The target was a bacterial AFP-like domain-containing protein, with the sequence: METNKNHTYIIAEIGPNHNGEIQRALDMIEQLARVGVDAVKFQITVPENAYSLDAFKADYQKKESNSGESAVNMSKSYKLSFEDHFTLYQHCLENKVDYLCSAFEMESLKFINENFNLPFYKIPSGEIFSVDLIEYMAKYDKPFILSTGMASYDEIEKSIELINSNFKKDITILHCISNYPAPYEDVNLNVMLELKKRFDYPIGFSDHTIGNDASIAAVALGASIIEKHVTQDKSLPGPDHKASITIEEFGELVKSIRNVEKMLGSTEKKLSEEELKIKKAVRKSFVATKDLPSGHVLEKEDITFKRPGIGISPLERNNYIGKILKKSVKENRVIKKEDFE

The starting design was a 93-residue minibinder: GLTREEREFLRQMTEFSFKFMRFLAEKLDEASKEFILREVEDLAAMGDRITRESLRDLYDRILDYLEEYGKNAEYVIRKLEQMSRLMFGPRRR

Co-folded model of the target and the binder:
Amino acid sequence: METNKNHTYIIAEIGPNHNGEIQRALDMIEQLARVGVDAVKFQITVPENAYSLDAFKADYQKKESNSGESAVNMSKSYKLSFEDHFTLYQHCLENKVDYLCSAFEMESLKFINENFNLPFYKIPSGEIFSVDLIEYMAKYDKPFILSTGMASYDEIEKSIELINSNFKKDITILHCISNYPAPYEDVNLNVMLELKKRFDYPIGFSDHTIGNDASIAAVALGASIIEKHVTQDKSLPGPDHKASITIEEFGELVKSIRNVEKMLGSTEKKLSEEELKIKKAVRKSFVATKDLPSGHVLEKEDITFKRPGIGISPLERNNYIGKILKKSVKENRVIKKEDFE
Amino acid sequence: GLTREEREFLRQMTEFSFKFMRFLAEKLDEASKEFILREVEDLAAMGDRITRESLRDLYDRILDYLEEYGKNAEYVIRKLEQMSRLMFGPRRR
């Protein structure tokens, strides 16, 4: 399925922000559906299949989680069971939002693919070279969403080759900065335009900045998909809450994106009837500087330019010098084309 | 009768419920697994005659069976009750 150019596909990344509590996840689905997201996204893993004994936390994870906790135990603390994912999927169906899920190892990927009708395969930035996961997904005829945090253009090209290894896929490429939060000066939204130029796939943005400005600007630059992390409460314990926006802020984001879609409009410079009335009132016309009789040959000194814009435009000055009036025009009156006819 | 959209949603709920029940059945003793799989097969055979009420009845029958006869079924009962409550509201008793 391709994204609609006139409708940005908006993904609320819940990730671990349910804190391993199924009721919180269900409440978040309901809340996000009410604010008008297109999809909610979860993460699924069997941590022992994804983490080696050498695994370590990123700096932001150390800061925002239990400091003595291993990376694998942090993963266990915030997960939901496979059974719970059935419940999440059903609740998404009931609330008419898409269920999306990133799987981090083969057991979880097979589980979601075999049991759920996923609208997209999502490849998170950390998994762009997970060849076993990508080759499995590439056997199926589903569109991909590819996040590109931490990736060079050469690495992105190689990941796209993996995705297309069986046959060409529909791909949306998300520009992404994997800092939590991403500093504004590191965002480089123009990379989205370069991704479109280099790879000629639809583009999107995975937003890890504070606030909604980057996502709104990304839509104006042509993003067809926006992904942003969401929480019920930024003060909750866990690695992602402080870098997430609240449900209320997400509602503001959705509203702003839908407004931008309306405003993007056409490349044509059009006048409404109301704007045309303004143009007539405030533009200028030839105005006689003195009484000009019928038969008069128009000279430069005979005209000035005054409101309203209902007569001959000042732009046509040189086209009328030397023409003969067929009607008299009094001082300080508009001169019209009809006055030479 | 149901609109086309309502029929499609019911079809999705039904297909989902069958997968969910088959997944849970693997966690149970052999007698309970056989009961669930038979109940799923019997309802599936109704095809287009499946209704929201018949699907609710399926959940209720499985829960009643597991509560009386299920061995070590407390986890599965909890997951089925949770799903049933989300789909149909409080259990009829």

The site was mostly helical, with target F82, F86, Y89, L93 and F111 offering a hydrophobic surface, I22 and L26 lying alongside, and E83, D84 and E94 adding negative charge. The binder met it with helix 1, including F9, F16, F20 and F23, and helix 4, including Y75 to M87. All structures and effects were computed, and none was measured experimentally.

## Variant 1

F20L with Q82E greatly reduced predicted binding. Binder L20 still touched target F86. Binder Q82 had rested against target I22 and T87, whereas E82 lost both contacts and sat near target D84, where like charges probably repelled.

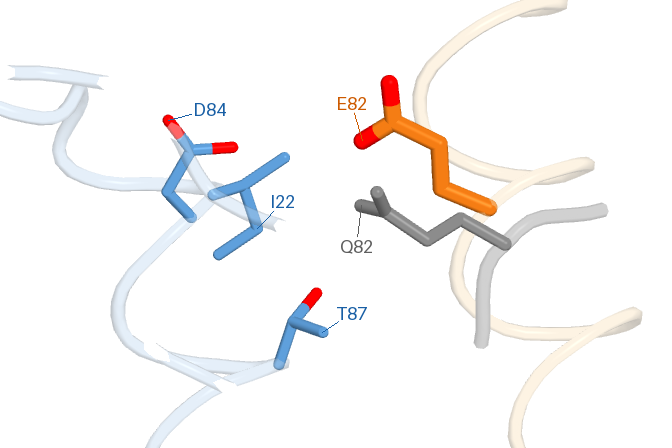
Q82E near target I22, D84 and T87, with the old side chain gray, the new one orange and target residues blue. Only one of the repeated predictions is pictured each time, with dashes for its possible hydrogen bonds; the text goes by what most predictions agree on, which may be fewer bonds.

## Variant 2

F9L, F23Y and E30P left predicted binding essentially unchanged, and the starting design was kept. Binder L9 held target L93 but not E94, while Y23 held target E83, F86 and F111 but not F82. Binder position 30, in helix 2, made no lasting contact. A new hydrogen bond from binder Q82 to target T87 may have offset the losses.

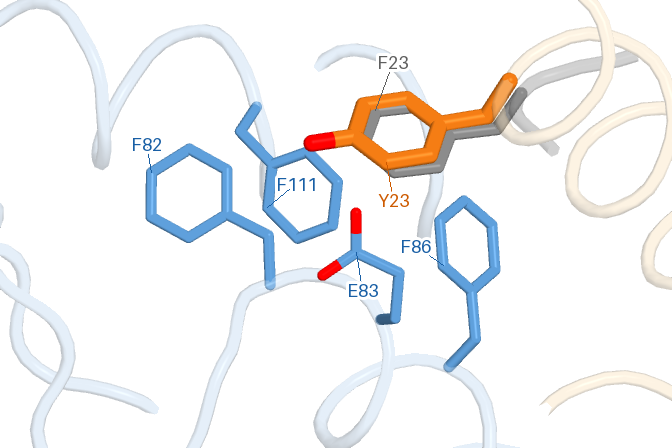
F23Y with target F82, E83, F86 and F111.

## Variant 3

Q12L and K79E were computed to be highly unfavorable, and no reliable complex emerged. Binder Q12 had only grazed target L93, but K79 had lain against target E83 and formed a salt bridge with D84. Reversing the charge beside two acids was the likelier cause.

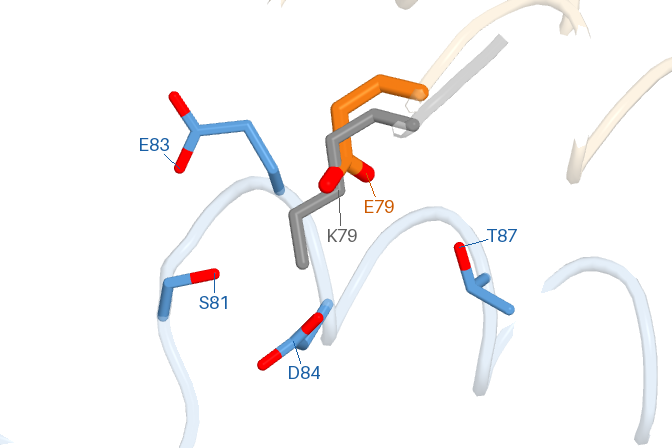
K79E with target S81, E83, D84 and T87.

## Variant 4

F9Y, K79H and L86W were expected to hurt binding. Binder Y9 added a hydrogen bond to target E94, but the mostly neutral H79 lost the salt bridge to target D84. The bulky binder W86 contacted target Q90 and H91 instead of L26, and binder Q82 lost target I22 and T87, suggesting a poorer fit along helix 4.

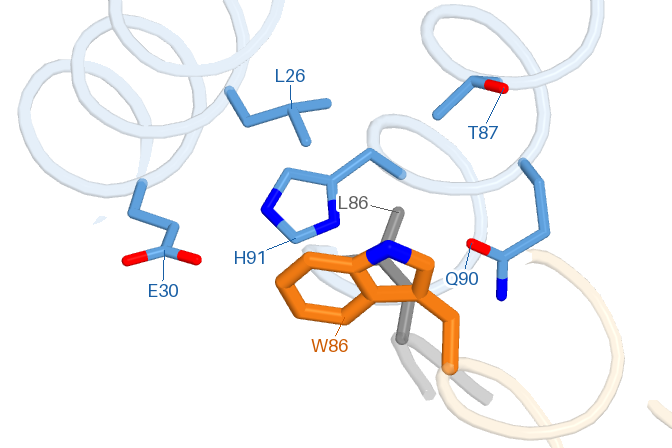
L86W with target L26, E30, T87, Q90 and H91.

## Variant 5

With K27E, Y75L and Q82Y, predicted binding fell sharply and the binder could not be placed with confidence. Binder K27 had formed a salt bridge with target E83, and Y75 a hydrogen bond. Removing both partners and adding a nearby acid could explain the result, leaving the effect of Q82Y unknown.

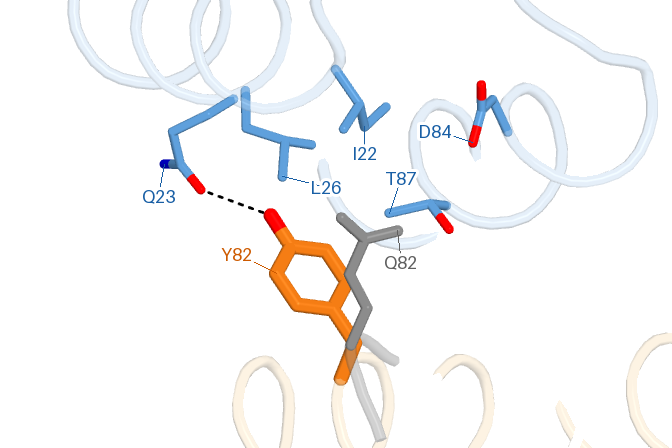
Q82Y with target I22, Q23, L26, D84 and T87.

## Variant 6

F9L and Q82F improved predicted binding, and both were carried forward. Binder F82 retained the glutamine's contacts with target I22 and T87 and also reached L26, a nonpolar neighbor suited to an aromatic ring. Binder L9 again touched only target L93. Since F9L had appeared in a neutral variant, Q82F was the more plausible source of the gain.

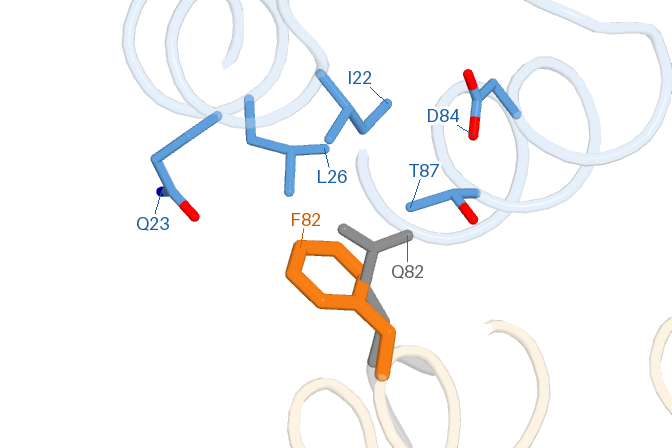
Q82F with target I22, Q23, L26, D84 and T87.

## Variant 7

K19A and K27Y were strongly unfavorable in the computation. In the best design so far, binder K19 lay against target N115 and donated a hydrogen bond to the E114 backbone, while the short A19 only brushed target F86 and N115. Binder Y27 traded the salt bridge with target E83 for a hydrogen bond. Binder F82 and L86 also lost target I22 and L26, respectively.

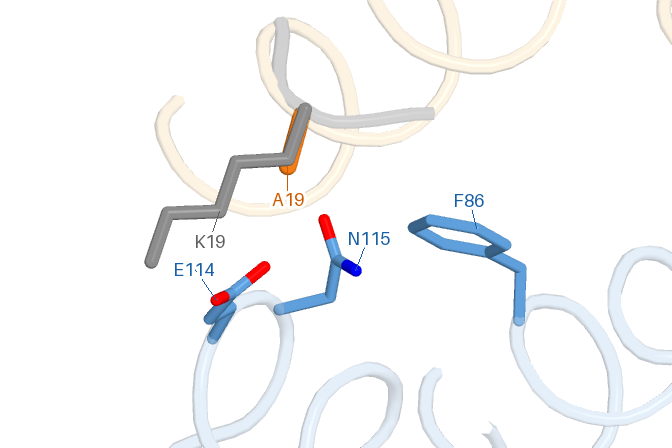
K19A with target F86, E114 and N115.

## Variant 8

F20R and L86Y were expected to hurt considerably, and gave no trustworthy binding mode. Binder F20 had contacted target F86, and binder L86 had contacted target L26. A charge against the aromatic surface or crowding by the larger tyrosine could have been responsible.

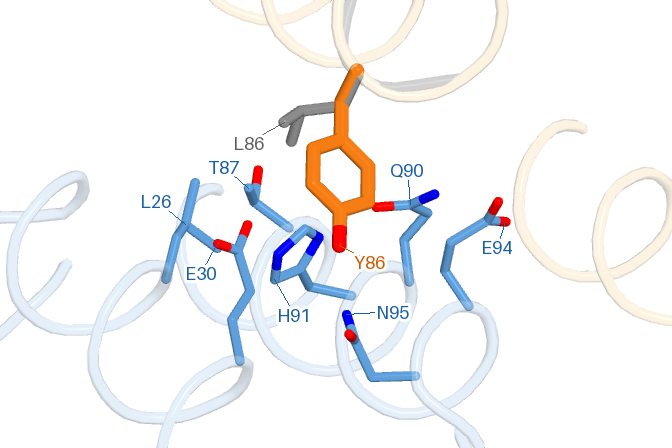
L86Y laid onto the earlier design's pose, with target L26, E30, T87, Q90, H91, E94 and N95.

## Variant 9

T3S, A31D and D48E made no appreciable difference to predicted binding and were not retained. These binder positions, two in loops and one in helix 2, had no persistent target contact before or after.

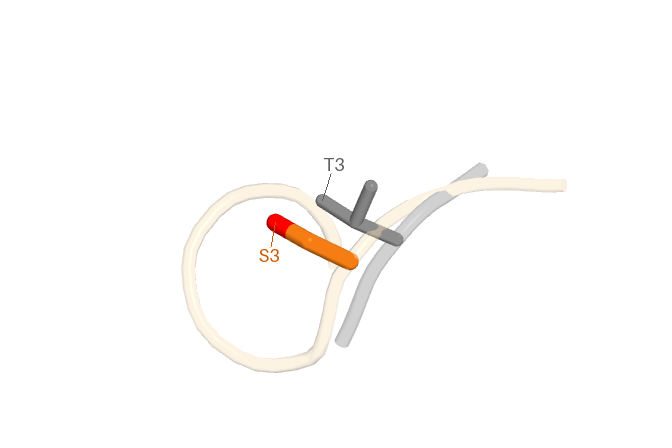
T3S, with no target residue close enough to be drawn.

## Variant 10

M13I with K19L reduced predicted binding. Binder position 13 only skimmed target E94 with either side chain. Binder L19 kept target N115 but, lacking an amino group, lost the hydrogen bond to the E114 backbone. A new salt bridge between binder R52 and target E94 apparently did not compensate.

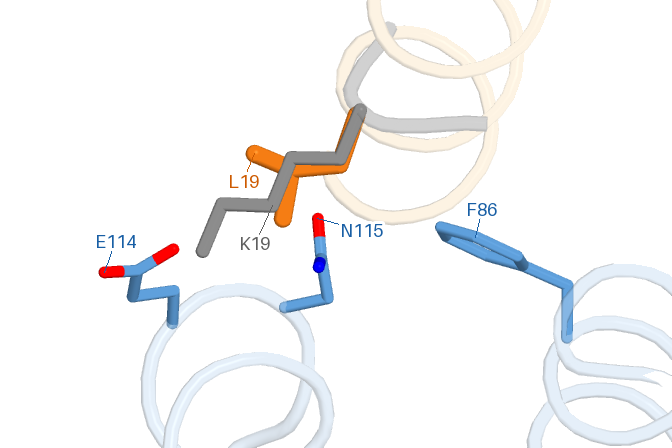
K19L with target F86, E114 and N115.

## Variant 11

For F16W and L86S, the computed effect was very unfavorable, with no dependable model of the complex. Binder F16 had nestled against target F86, Y89 and Q90, where tryptophan may have been too large. Serine at binder position 86 also removed the nonpolar bulk that had met target L26.

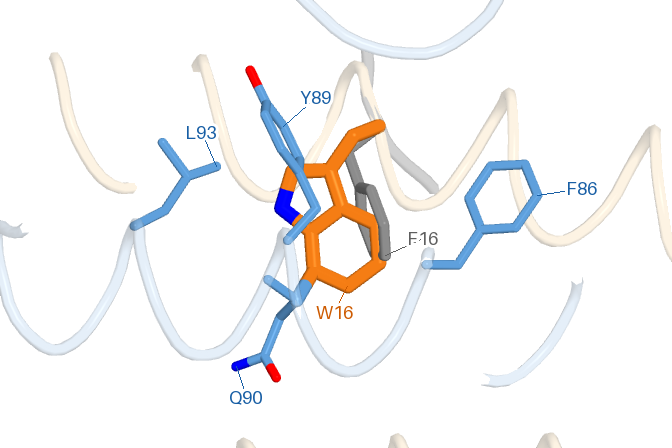
F16W with target F86, Y89, Q90 and L93.

## Variant 12

F20H, F23Y and K27L reduced predicted binding severely and left the binder's placement uncertain. F23Y had been tolerated in variant 2, which pointed toward the other mutations. Binder H20 offered target F86 a more polar partner, and L27 could not form the salt bridge with target E83.

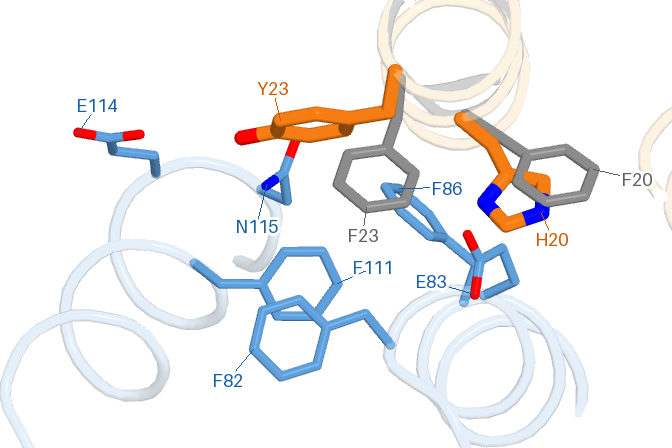
F23Y and F20H laid onto the earlier design's pose, with target F82, E83, F86, F111, E114 and N115.

## Variant 13

F16L, E30P and N72D were expected to help greatly, and all were carried forward. Binder L16 preserved the contacts with target F86, Y89 and Q90 and added F116, perhaps because a smaller, branched side chain settled better among these rings. Binder P30 and the loop residue D72 made no lasting target contact. The contacts pointed to F16L, although indirect effects of the other two could not be excluded.

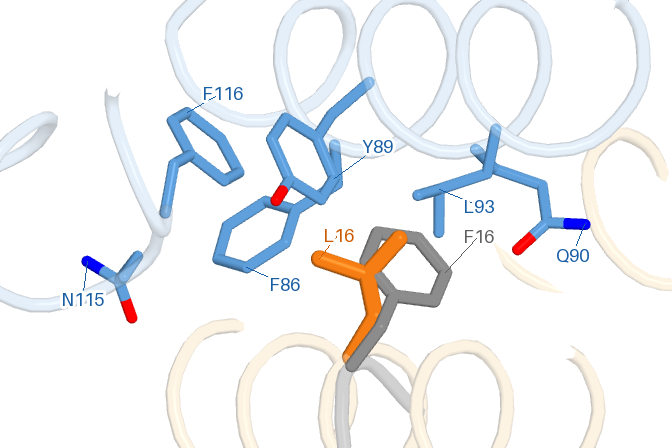
F16L with target F86, Y89, Q90, L93, N115 and F116.

## Variant 14

K19T, K27L and Y75H caused a large drop in predicted binding relative to the new best design so far. Binder T19 touched target F86 and N115 but lost the bond to the E114 backbone. Target E83 lost its salt bridge to binder position 27 and its packing against position 75, although H75 kept a hydrogen bond. These polar anchors probably mattered together.

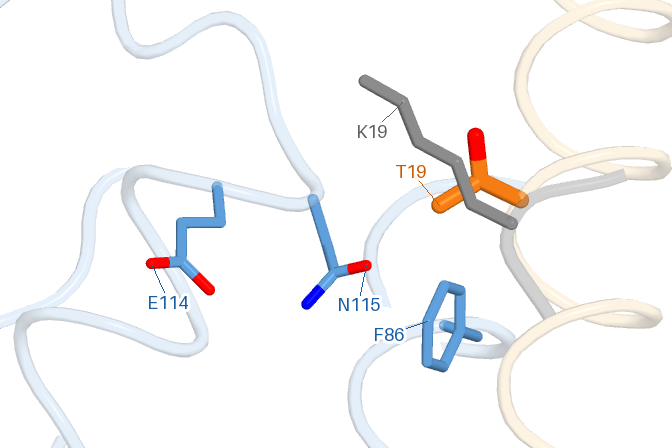
K19T with target F86, E114 and N115.

## Variant 15

Y75R and M87F were computed to be markedly unfavorable. Binder R75 replaced the tyrosine's hydrogen bond and packing with a salt bridge to target E83, and F87 touched target Q90 as methionine had. Binder M13 and L24 gained contacts with target E94 and E83, respectively. The contacts did not readily explain so large a loss.

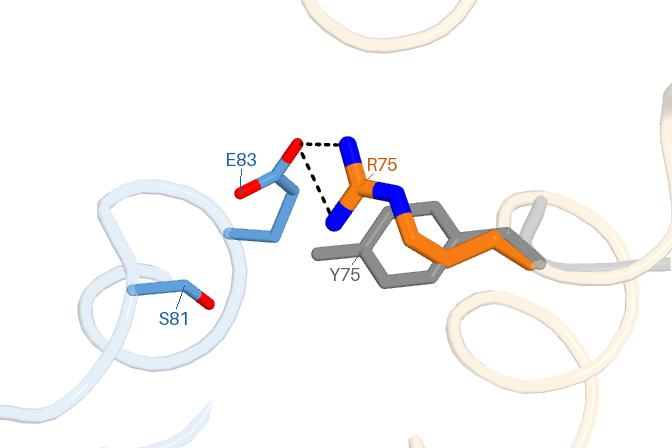
Y75R with target S81 and E83.

## Variant 16

With L9A and L16R, predicted binding was much reduced, and no credible complex was obtained. Alanine shortened the binder side chain that had reached target L93. Arginine put a charge where binder L16 had met target F86, Y89, Q90 and F116, probably a costly change in largely aromatic surroundings.

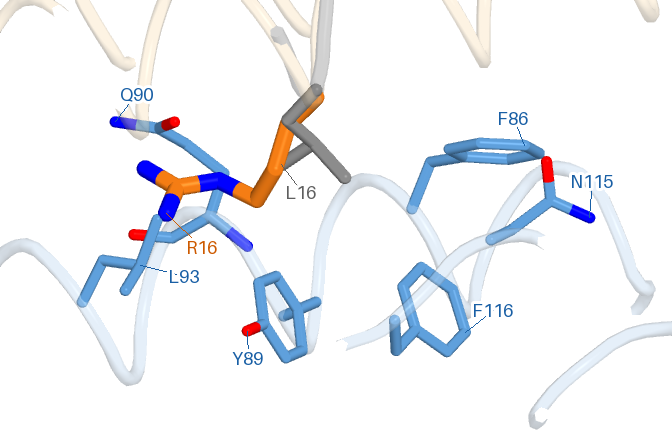
L16R laid onto the earlier design's pose, with target F86, Y89, Q90, L93, N115 and F116.

## Variant 17

K19G, F20L and K79R were expected to hurt badly, with no well-defined binding mode. Glycine removed the binder side chain that had reached target E114 and N115, and may have destabilized helix 1. Binder L20 offered target F86 less surface, while R79 preserved the charge that had paired with target D84. Their contributions could not be separated.

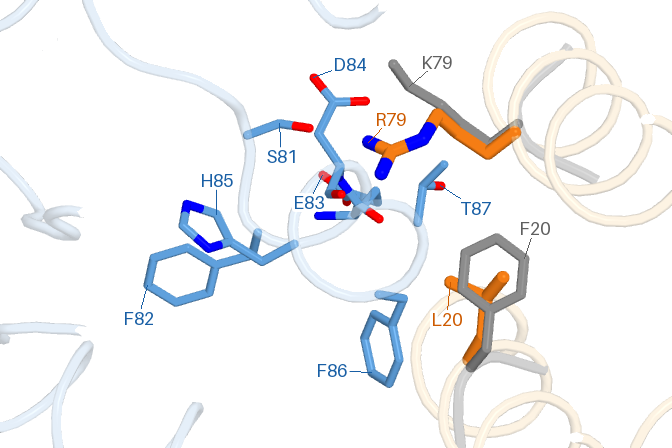
K79R and F20L laid onto the earlier design's pose, with target S81, F82, E83, D84, H85, F86 and T87.

## The best design and the target's preferences

Variant 13 was the best overall, with a confidently modelled interface and far better predicted binding than the start. It carried F9L, F16L, E30P, N72D and Q82F: GLTREERELLRQMTELSFKFMRFLAEKLDPASKEFILREVEDLAAMGDRITRESLRDLYDRILDYLEEYGKDAEYVIRKLEFMSRLMFGPRRR

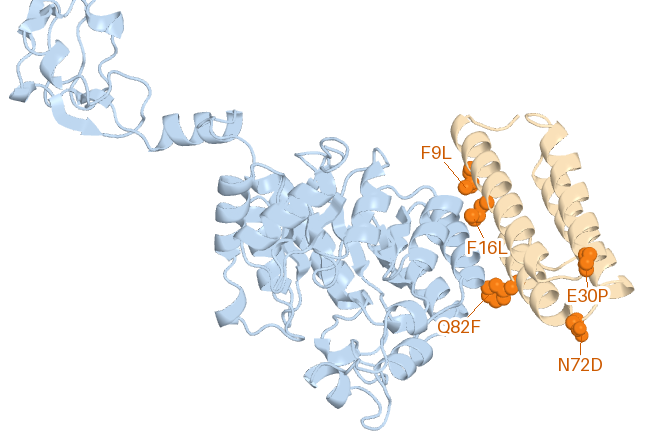
The final complex, with the target pale blue, the binder pale orange and side chains that differ from the start as orange spheres.

The predictions favored a hydrophobic center around target F86, supplied by binder L16, F20, F23 and M83, with leucine at 16 also reaching target F116. They favored binder F82 and L86 against target L26, and accepted leucine at binder position 9 against target L93. Around this center they favored binder K27 and Y75 at target E83, K79 at target D84, and K19 at the target E114 backbone.

The predictions disfavored variants that placed acids near target E83 and D84, put charged or polar side chains against target F86, enlarged binder position 16, or replaced binder K19, F20, K27, Y75, K79 or L86. Because mutations were always combined, these preferences remained inferences about individual positions.